# A nanobody against the helical face of an addiction module antidote protein

This site asks a binder to cover greasy side chains while accommodating the polar groups among them. The target, an addiction module antidote protein from Gammaproteobacteria, presents helices on which tyrosine, tryptophan and leucine lie beside histidines and acidic residues. Every outcome and structure here reflects a computational prediction of the interface, and none comes from a bench measurement.

Target sequence: MTKVNAKRVNEITGDYEAWLISHLKNKKAALAHLQVALDEYQQDGDREAFMLSLRHVAIAQGGIAHLANETHLNRENLYRLLSGKGNPTLETLTTILRGMGMRIKLAVA

Starting nanobody: QLQLVESGGGLVQAGGSMRLSCAASRNIIGFFMGWHRQAPGKQRELVAKILEDDTKYADSVKGRFTISRDNTKNTVYLQMNSLKVEDTAVYYCAAVRFTSMDTYWGQGTQVTVSS

Numbering is sequential along each chain and follows no antibody scheme. Initially, the binder's CDR1 and CDR2 lie against target Tyr16, Trp19, Leu20 and His23. CDR3 reaches from target Thr13 to Glu40 and His56, and framework Trp105 covers target Val9 and Ile12. Each design is built on and compared with the reference, the best design so far. Substitutions are always in the binder, and carry forward only when a design becomes the reference.

## The CDR3 base and the aromatic patch

The first design makes Thr103→Val, at a CDR3 residue that hydrogen-bonds to target Thr13. It scores level with the starting reference. Valine only grazes Thr13, and binder His36 loses its hydrogen bond to target Tyr16, so neither bond appears essential here.

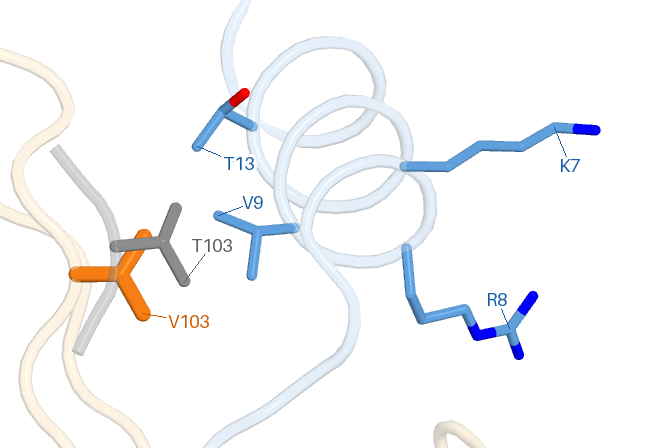
Thr103→Val near target Val9 and Thr13, with the old side chain gray, the new one orange and target residues blue. Only one of the repeated predictions is pictured each time, with dashes for its possible hydrogen bonds; the text goes by what most predictions agree on, which may be fewer bonds.

Phe32→Met changes a CDR1 ring that rests on target Tyr16, Trp19 and Leu20. The design scores far above the reference and replaces it. Methionine keeps Tyr16 and Leu20, while binder Leu51 gains target Leu20 and binder Asp54 bonds to target His23. A slimmer side chain may let CDR2 settle more closely.

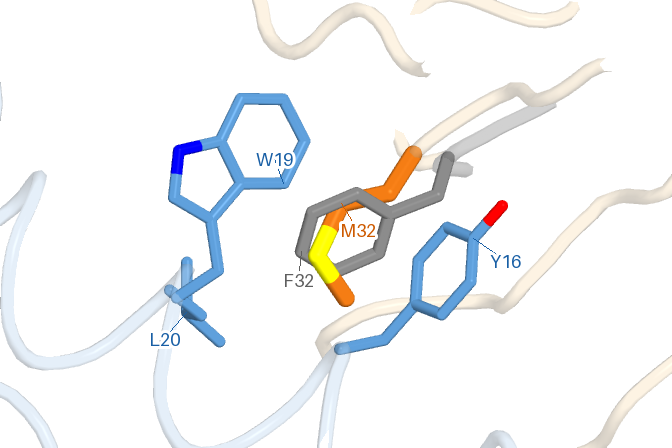
Phe32→Met beside target Tyr16, Trp19 and Leu20.

In CDR2, Leu51→Phe/Lys56→Ser alters a leucine touching target Trp19, Leu20 and His23, and a lysine lying on Trp19. The result is about even with the reference. Phenylalanine retains Trp19 and His23, and serine makes no lasting contact, which suggests that the lysine's contact is dispensable in this combination.

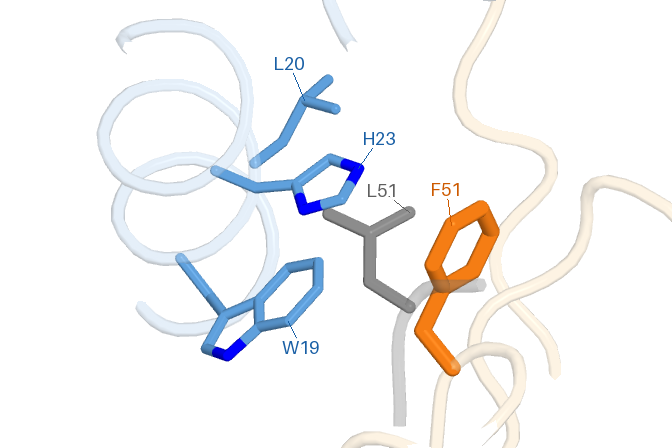
Leu51→Phe with target Trp19, Leu20 and His23.

Met32→Phe/Lys49→Phe/Asp54→Val spans both loops. The methionine touches target Tyr16 and Leu20, the lysine Tyr16 and Trp19, and the aspartate Trp19 and His23. This design scores much like the reference. The pose shifts, binder Phe49 reaches target Asp15, and the hydrogen bond to target His23 disappears. The other substitutions or the altered pose may offset the return of phenylalanine at 32.

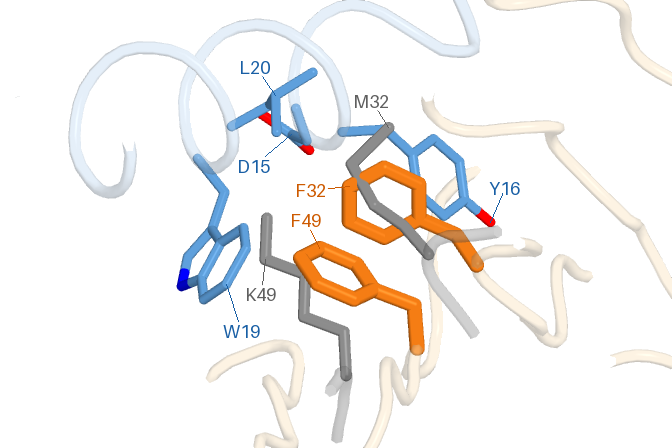
Lys49→Phe and Met32→Phe among target Asp15, Tyr16, Trp19 and Leu20.

Met33→Phe/Thr103→Tyr replaces a methionine that skims target Tyr16 and a threonine that contacts target Ile12 and bonds to Thr13. It scores below the reference. Binder Phe33 remains marginal, while Tyr103 lies on target Val9 and Thr13, and binder Trp105 loses Val9. The tyrosine may crowd the tryptophan, though neither substitution is tested alone.

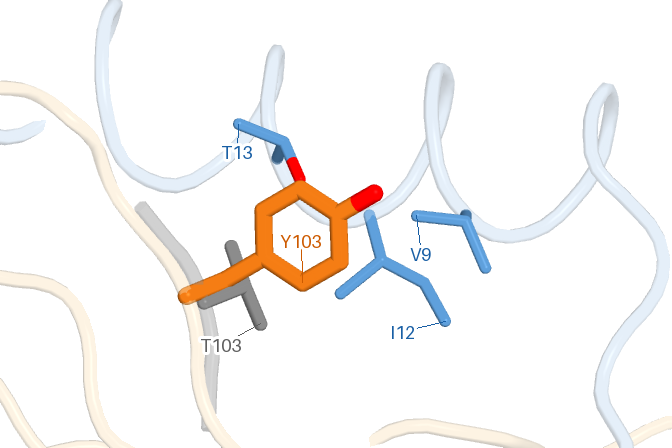
Thr103→Tyr beside target Val9, Ile12 and Thr13.

Gly34→Tyr/Thr55→Gly changes residues in faint contact with target Tyr16 and Trp19, respectively. The pair scores far below the reference. The complex cannot be placed reliably, so contacts offer no explanation. One possibility is that a tyrosine has no room where glycine sits.

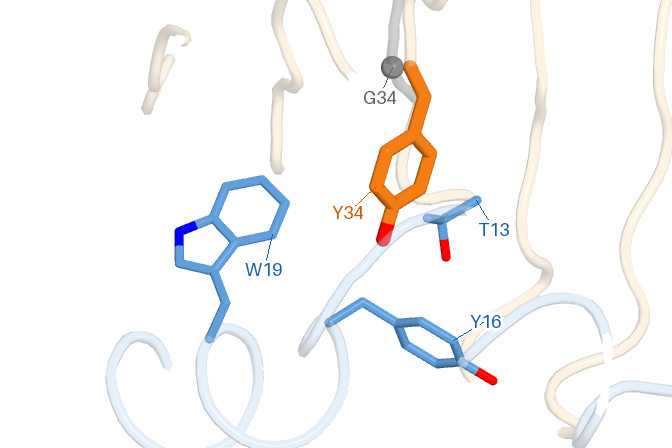
Gly34→Tyr with target Thr13, Tyr16 and Trp19.

## CDR2 and the tip of CDR3

Next is Leu51→Tyr/Phe98→Ala/Thr103→Pro. The leucine meets target Trp19, Leu20 and His23, the phenylalanine Leu20, His33 and Val36, and the threonine Ile12 and Thr13. Scoring above the reference, this design takes its place. Tyrosine keeps the leucine's partners, alanine keeps only Leu20, and proline hardly reaches Thr13. Binder Glu52 gains a hydrogen bond to target His23, and binder Met32 now meets target Trp19. A closer fit around these rings may outweigh the lost contacts, but no single substitution can be credited.

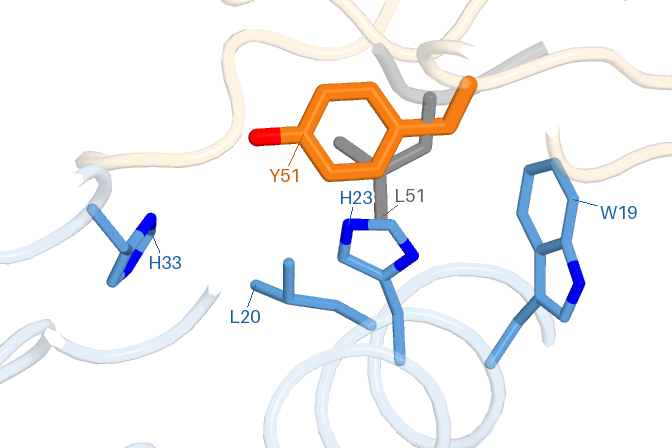
Leu51→Tyr among target Trp19, Leu20, His23 and His33.

Thr99→Asn alters a CDR3 residue that sits against target Ala37 and Glu40, hydrogen-bonds to Glu40, and bonds through its backbone to Ser53. The design scores below the reference. Asparagine preserves the Glu40 bond but loses the one to Ser53, and binder Met101 leaves target Leu52. Threonine's compact, branched shape probably seats the loop better.

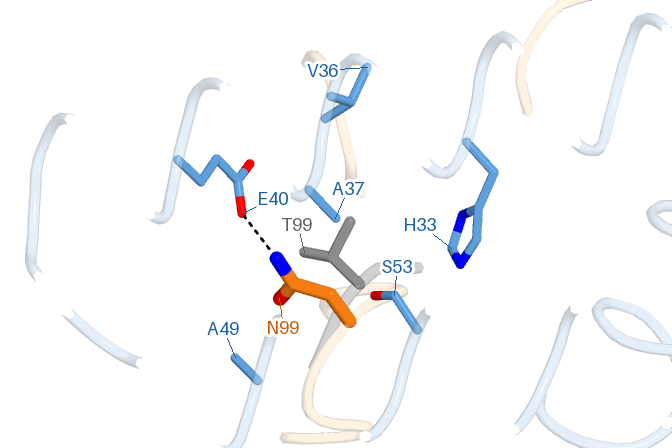
Thr99→Asn near target Ala37, Glu40, Ala49 and Ser53.

Asp54→Glu/Lys56→Asp/Arg97→Lys exchanges charged residues. The aspartate touches target Trp19, the lysine now only brushes it, and the arginine forms a salt bridge with target Glu40. There is little change in standing. Binder Glu54 bonds to target His23, binder Asp56 meets Trp19, and binder Lys97 keeps the bridge, suggesting that either positive side chain can serve there.

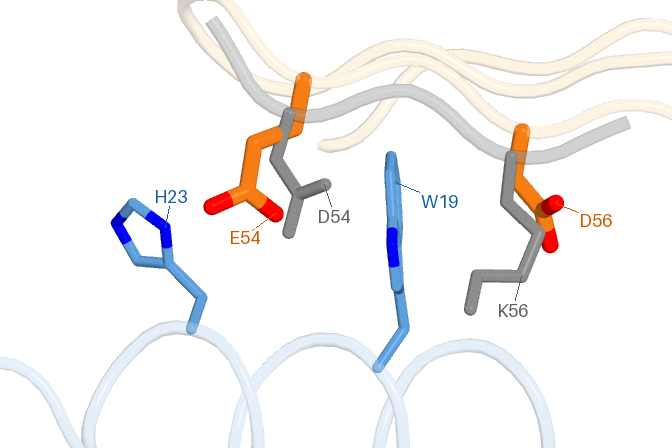
Asp54→Glu and Lys56→Asp beside target Trp19 and His23.

Val96→Asn/Thr99→Ile changes a valine resting on target Tyr16 and the threonine bonded to target Glu40 and Ser53. This scores far below the reference, with no dependable pose to inspect. Putting an amide against the ring and removing the hydroxyl that serves Glu40 could both contribute.

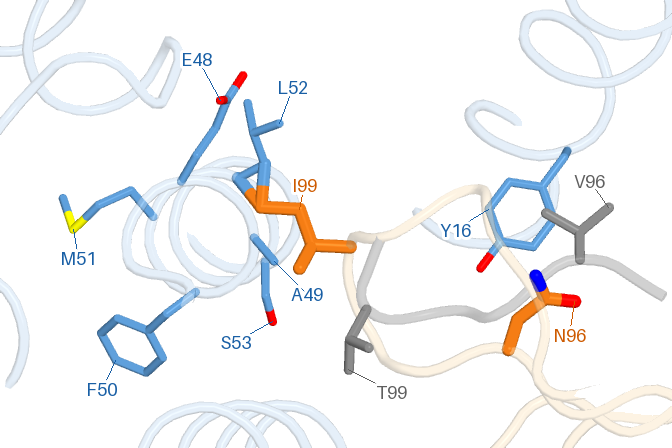
Thr99→Ile and Val96→Asn with target Tyr16, Ala49, Leu52 and Ser53.

## Side chains over target Tyr16 and Trp19

Met32→Ile puts a branched side chain where methionine touches target Tyr16, Trp19 and Leu20. It scores on a par with the reference. Isoleucine holds both rings and gives up Leu20, so another aliphatic residue of similar size seems acceptable.

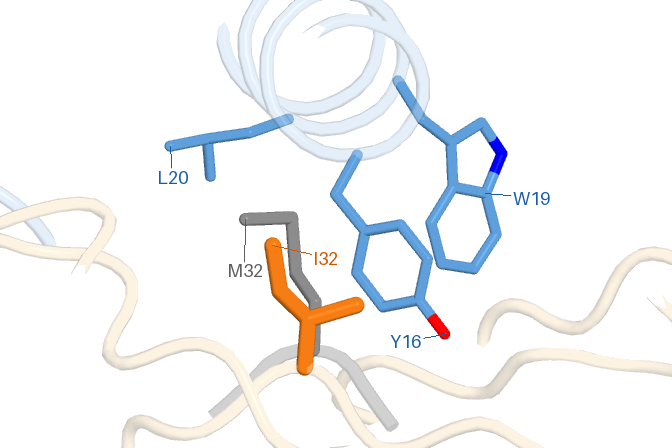
Met32→Ile beside target Tyr16, Trp19 and Leu20.

Met32→Ile/Tyr51→Val repeats that substitution and also shortens the residue covering target Trp19, Leu20 and His23. Together they score below the reference. Valine misses Leu20, and the hydrogen bonds from binder Glu52 to target His23 and binder Thr99 to target Ser53 are lost. Since isoleucine alone is neutral, the smaller residue at 51 is the likelier cause.

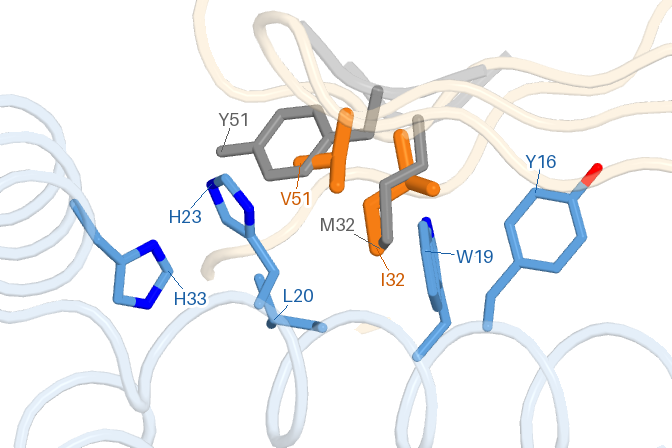
Tyr51→Val and Met32→Ile among target Tyr16, Trp19, Leu20 and His23.

Met32→Val/Lys49→Phe/Lys56→Ile replaces the same methionine, the lysine across target Tyr16 and Trp19, and the lysine at the edge of Trp19. The design scores far below the reference. Phenylalanine keeps both rings and isoleucine touches Trp19, but valine reaches only Tyr16. It may be too short to cover the patch, although its effect is not isolated.

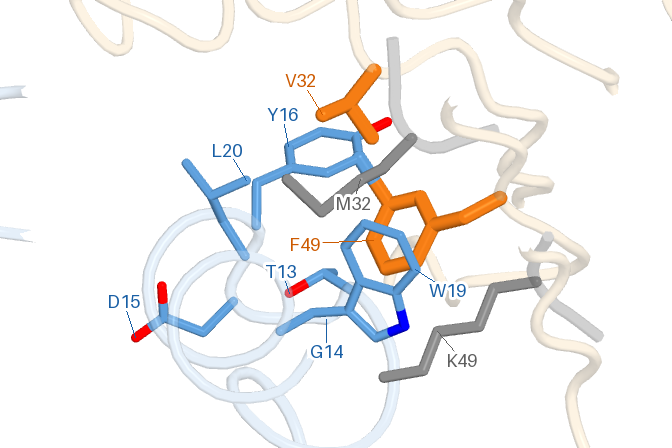
Lys49→Phe and Met32→Val near target Asp15, Tyr16, Trp19 and Leu20.

## CDR3 between the helices

Met101→Tyr changes a side chain lodged among target Thr13, Tyr16, Glu17, Leu52 and His56. This single substitution scores far below the reference. Tyrosine gains a hydrogen bond to His56 but loses Tyr16 and Leu52, and binder Thr99 loses its bond to target Ser53. The rigid, polar-tipped ring probably disturbs the seating of the loop.

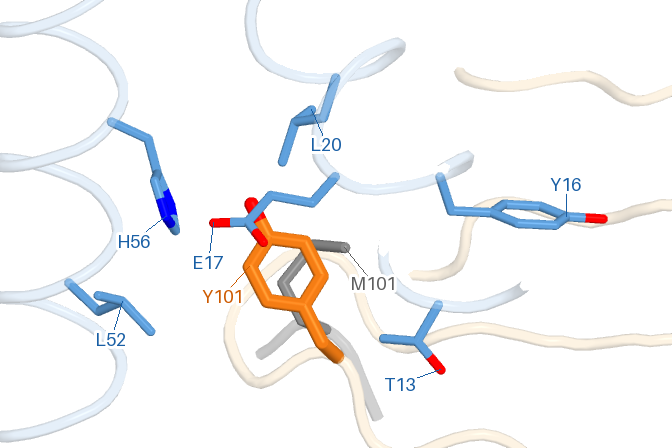
Met101→Tyr among target Tyr16, Glu17, Leu52 and His56.

Val96→Lys/Thr99→Ser again alters the valine on target Tyr16 and the threonine at target Ala37, Glu40 and Ser53. It scores below the reference. Lysine still touches Tyr16 and serine still bonds to Glu40, but the Ala37 and Ser53 contacts go, and binder Met101 loses target Thr13 and Leu52. As with asparagine at 99, the Glu40 bond alone seems insufficient, though the lysine may share the blame.

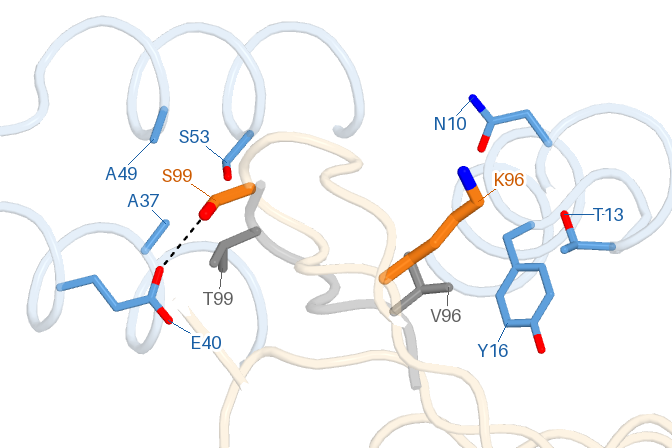
Thr99→Ser and Val96→Lys with target Tyr16, Ala37, Glu40 and Ser53.

Met101→Phe places a ring without a hydroxyl in the methionine's niche between target Tyr16, Leu52 and His56. The design scores below the reference. Phenylalanine keeps all the methionine's partners and adds target Leu20, which binder Ala98 loses. The contacts do not readily explain the drop, but a flexible chain may fit with less strain than either ring.

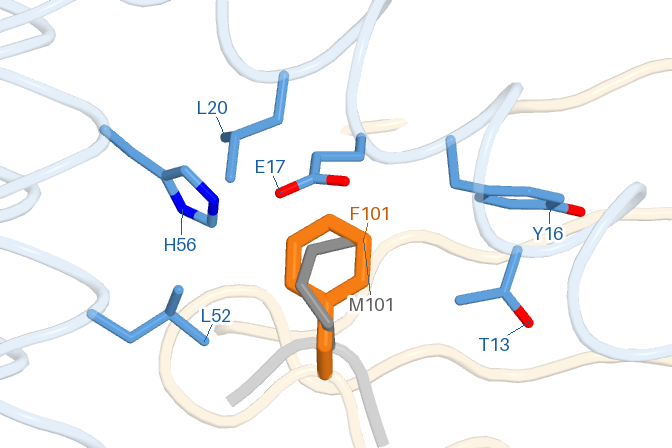
Met101→Phe among target Tyr16, Leu20, Leu52 and His56.

## Around the helix bearing target Thr13 and His23

Asp54→His/Pro103→Thr changes an aspartate on target Trp19 and a proline that grazes target Thr13. The pair scores above the reference and becomes the new one. Histidine lies against target His23, which binder Tyr51 and Glu52 release, and threonine restores the Thr13 hydrogen bond. Binder Arg44, in the framework, also engages target Arg8 and Ile12. The gain could come from either substitution or both.

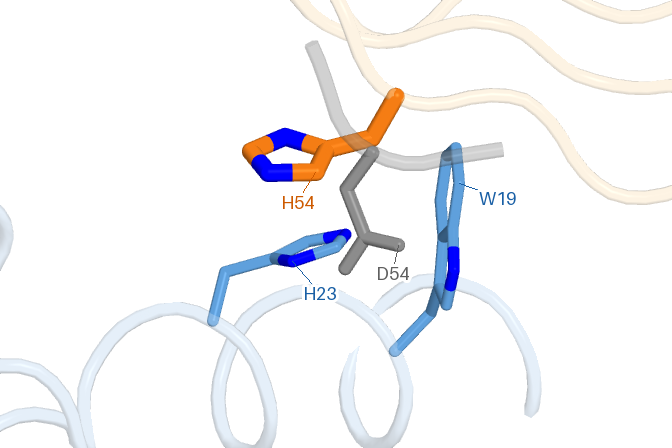
Asp54→His beside target Trp19 and His23.

Gly34→Ser/Lys49→Gly alters the glycine just within reach of target Tyr16 and the lysine spanning Tyr16 and Trp19. It scores far below the reference. Serine hydrogen-bonds to Tyr16, but the new glycine scarcely meets Trp19, and binder His36 no longer rests against Tyr16. Uncovering the rings is a plausible cause, as is crowding at position 34.

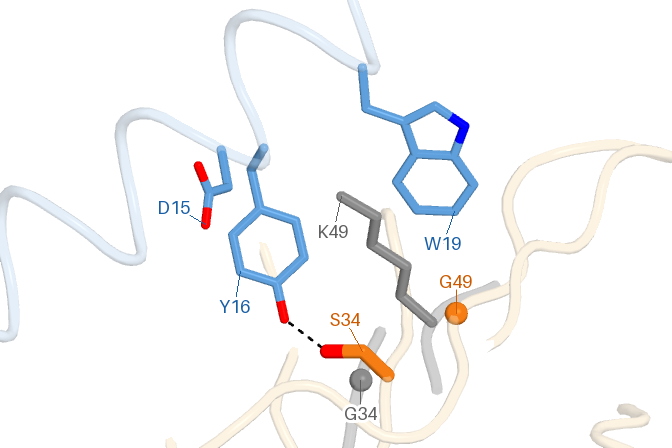
Lys49→Gly and Gly34→Ser near target Asp15, Tyr16 and Trp19.

## The whole interface

The best design is the one produced by Asp54→His/Pro103→Thr. It differs from the start by Phe32→Met/Leu51→Tyr/Asp54→His/Phe98→Ala, scores far above it, and has a confidently predicted interface.

Its sequence: QLQLVESGGGLVQAGGSMRLSCAASRNIIGFMMGWHRQAPGKQRELVAKIYEDHTKYADSVKGRFTISRDNTKNTVYLQMNSLKVEDTAVYYCAAVRATSMDTYWGQGTQVTVSS

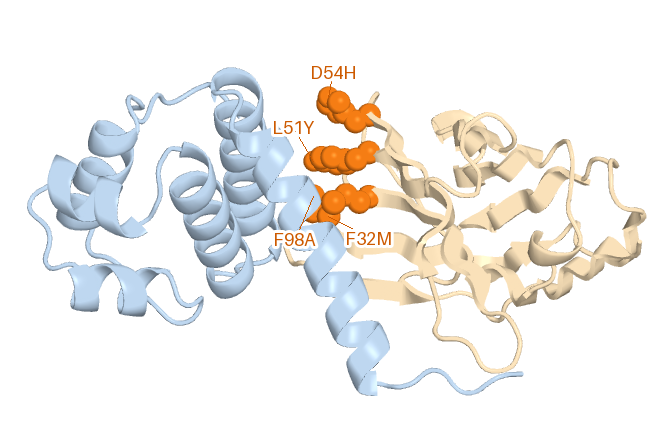
The whole complex, with the target pale blue, the binder pale orange and side chains that differ from the start as orange spheres.

The predictions favor a binder that covers target Tyr16, Trp19 and Leu20 with closely fitted side chains. On the binder, that means methionine or isoleucine at 32, a large residue such as tyrosine at 51, valine at 96, and enough length at 49 to span both rings. Glycine is the safest choice at 34, although its replacements appear only alongside other substitutions. Positions 54, 56 and 103 are more permissive, with histidine, lysine and threonine in the best design.

In CDR3, the predictions favor threonine at 99, facing target Glu40 and Ser53, and flexible methionine at 101, between the helices. Arginine or lysine at 97 maintains the salt bridge to target Glu40. The clearest things to avoid are rings at 101 and asparagine at 99, while combinations that shrink 32 or 51 to valine, or 49 to glycine, also fare poorly. An added hydrogen bond is not enough to improve predicted binding when the surrounding fit is lost.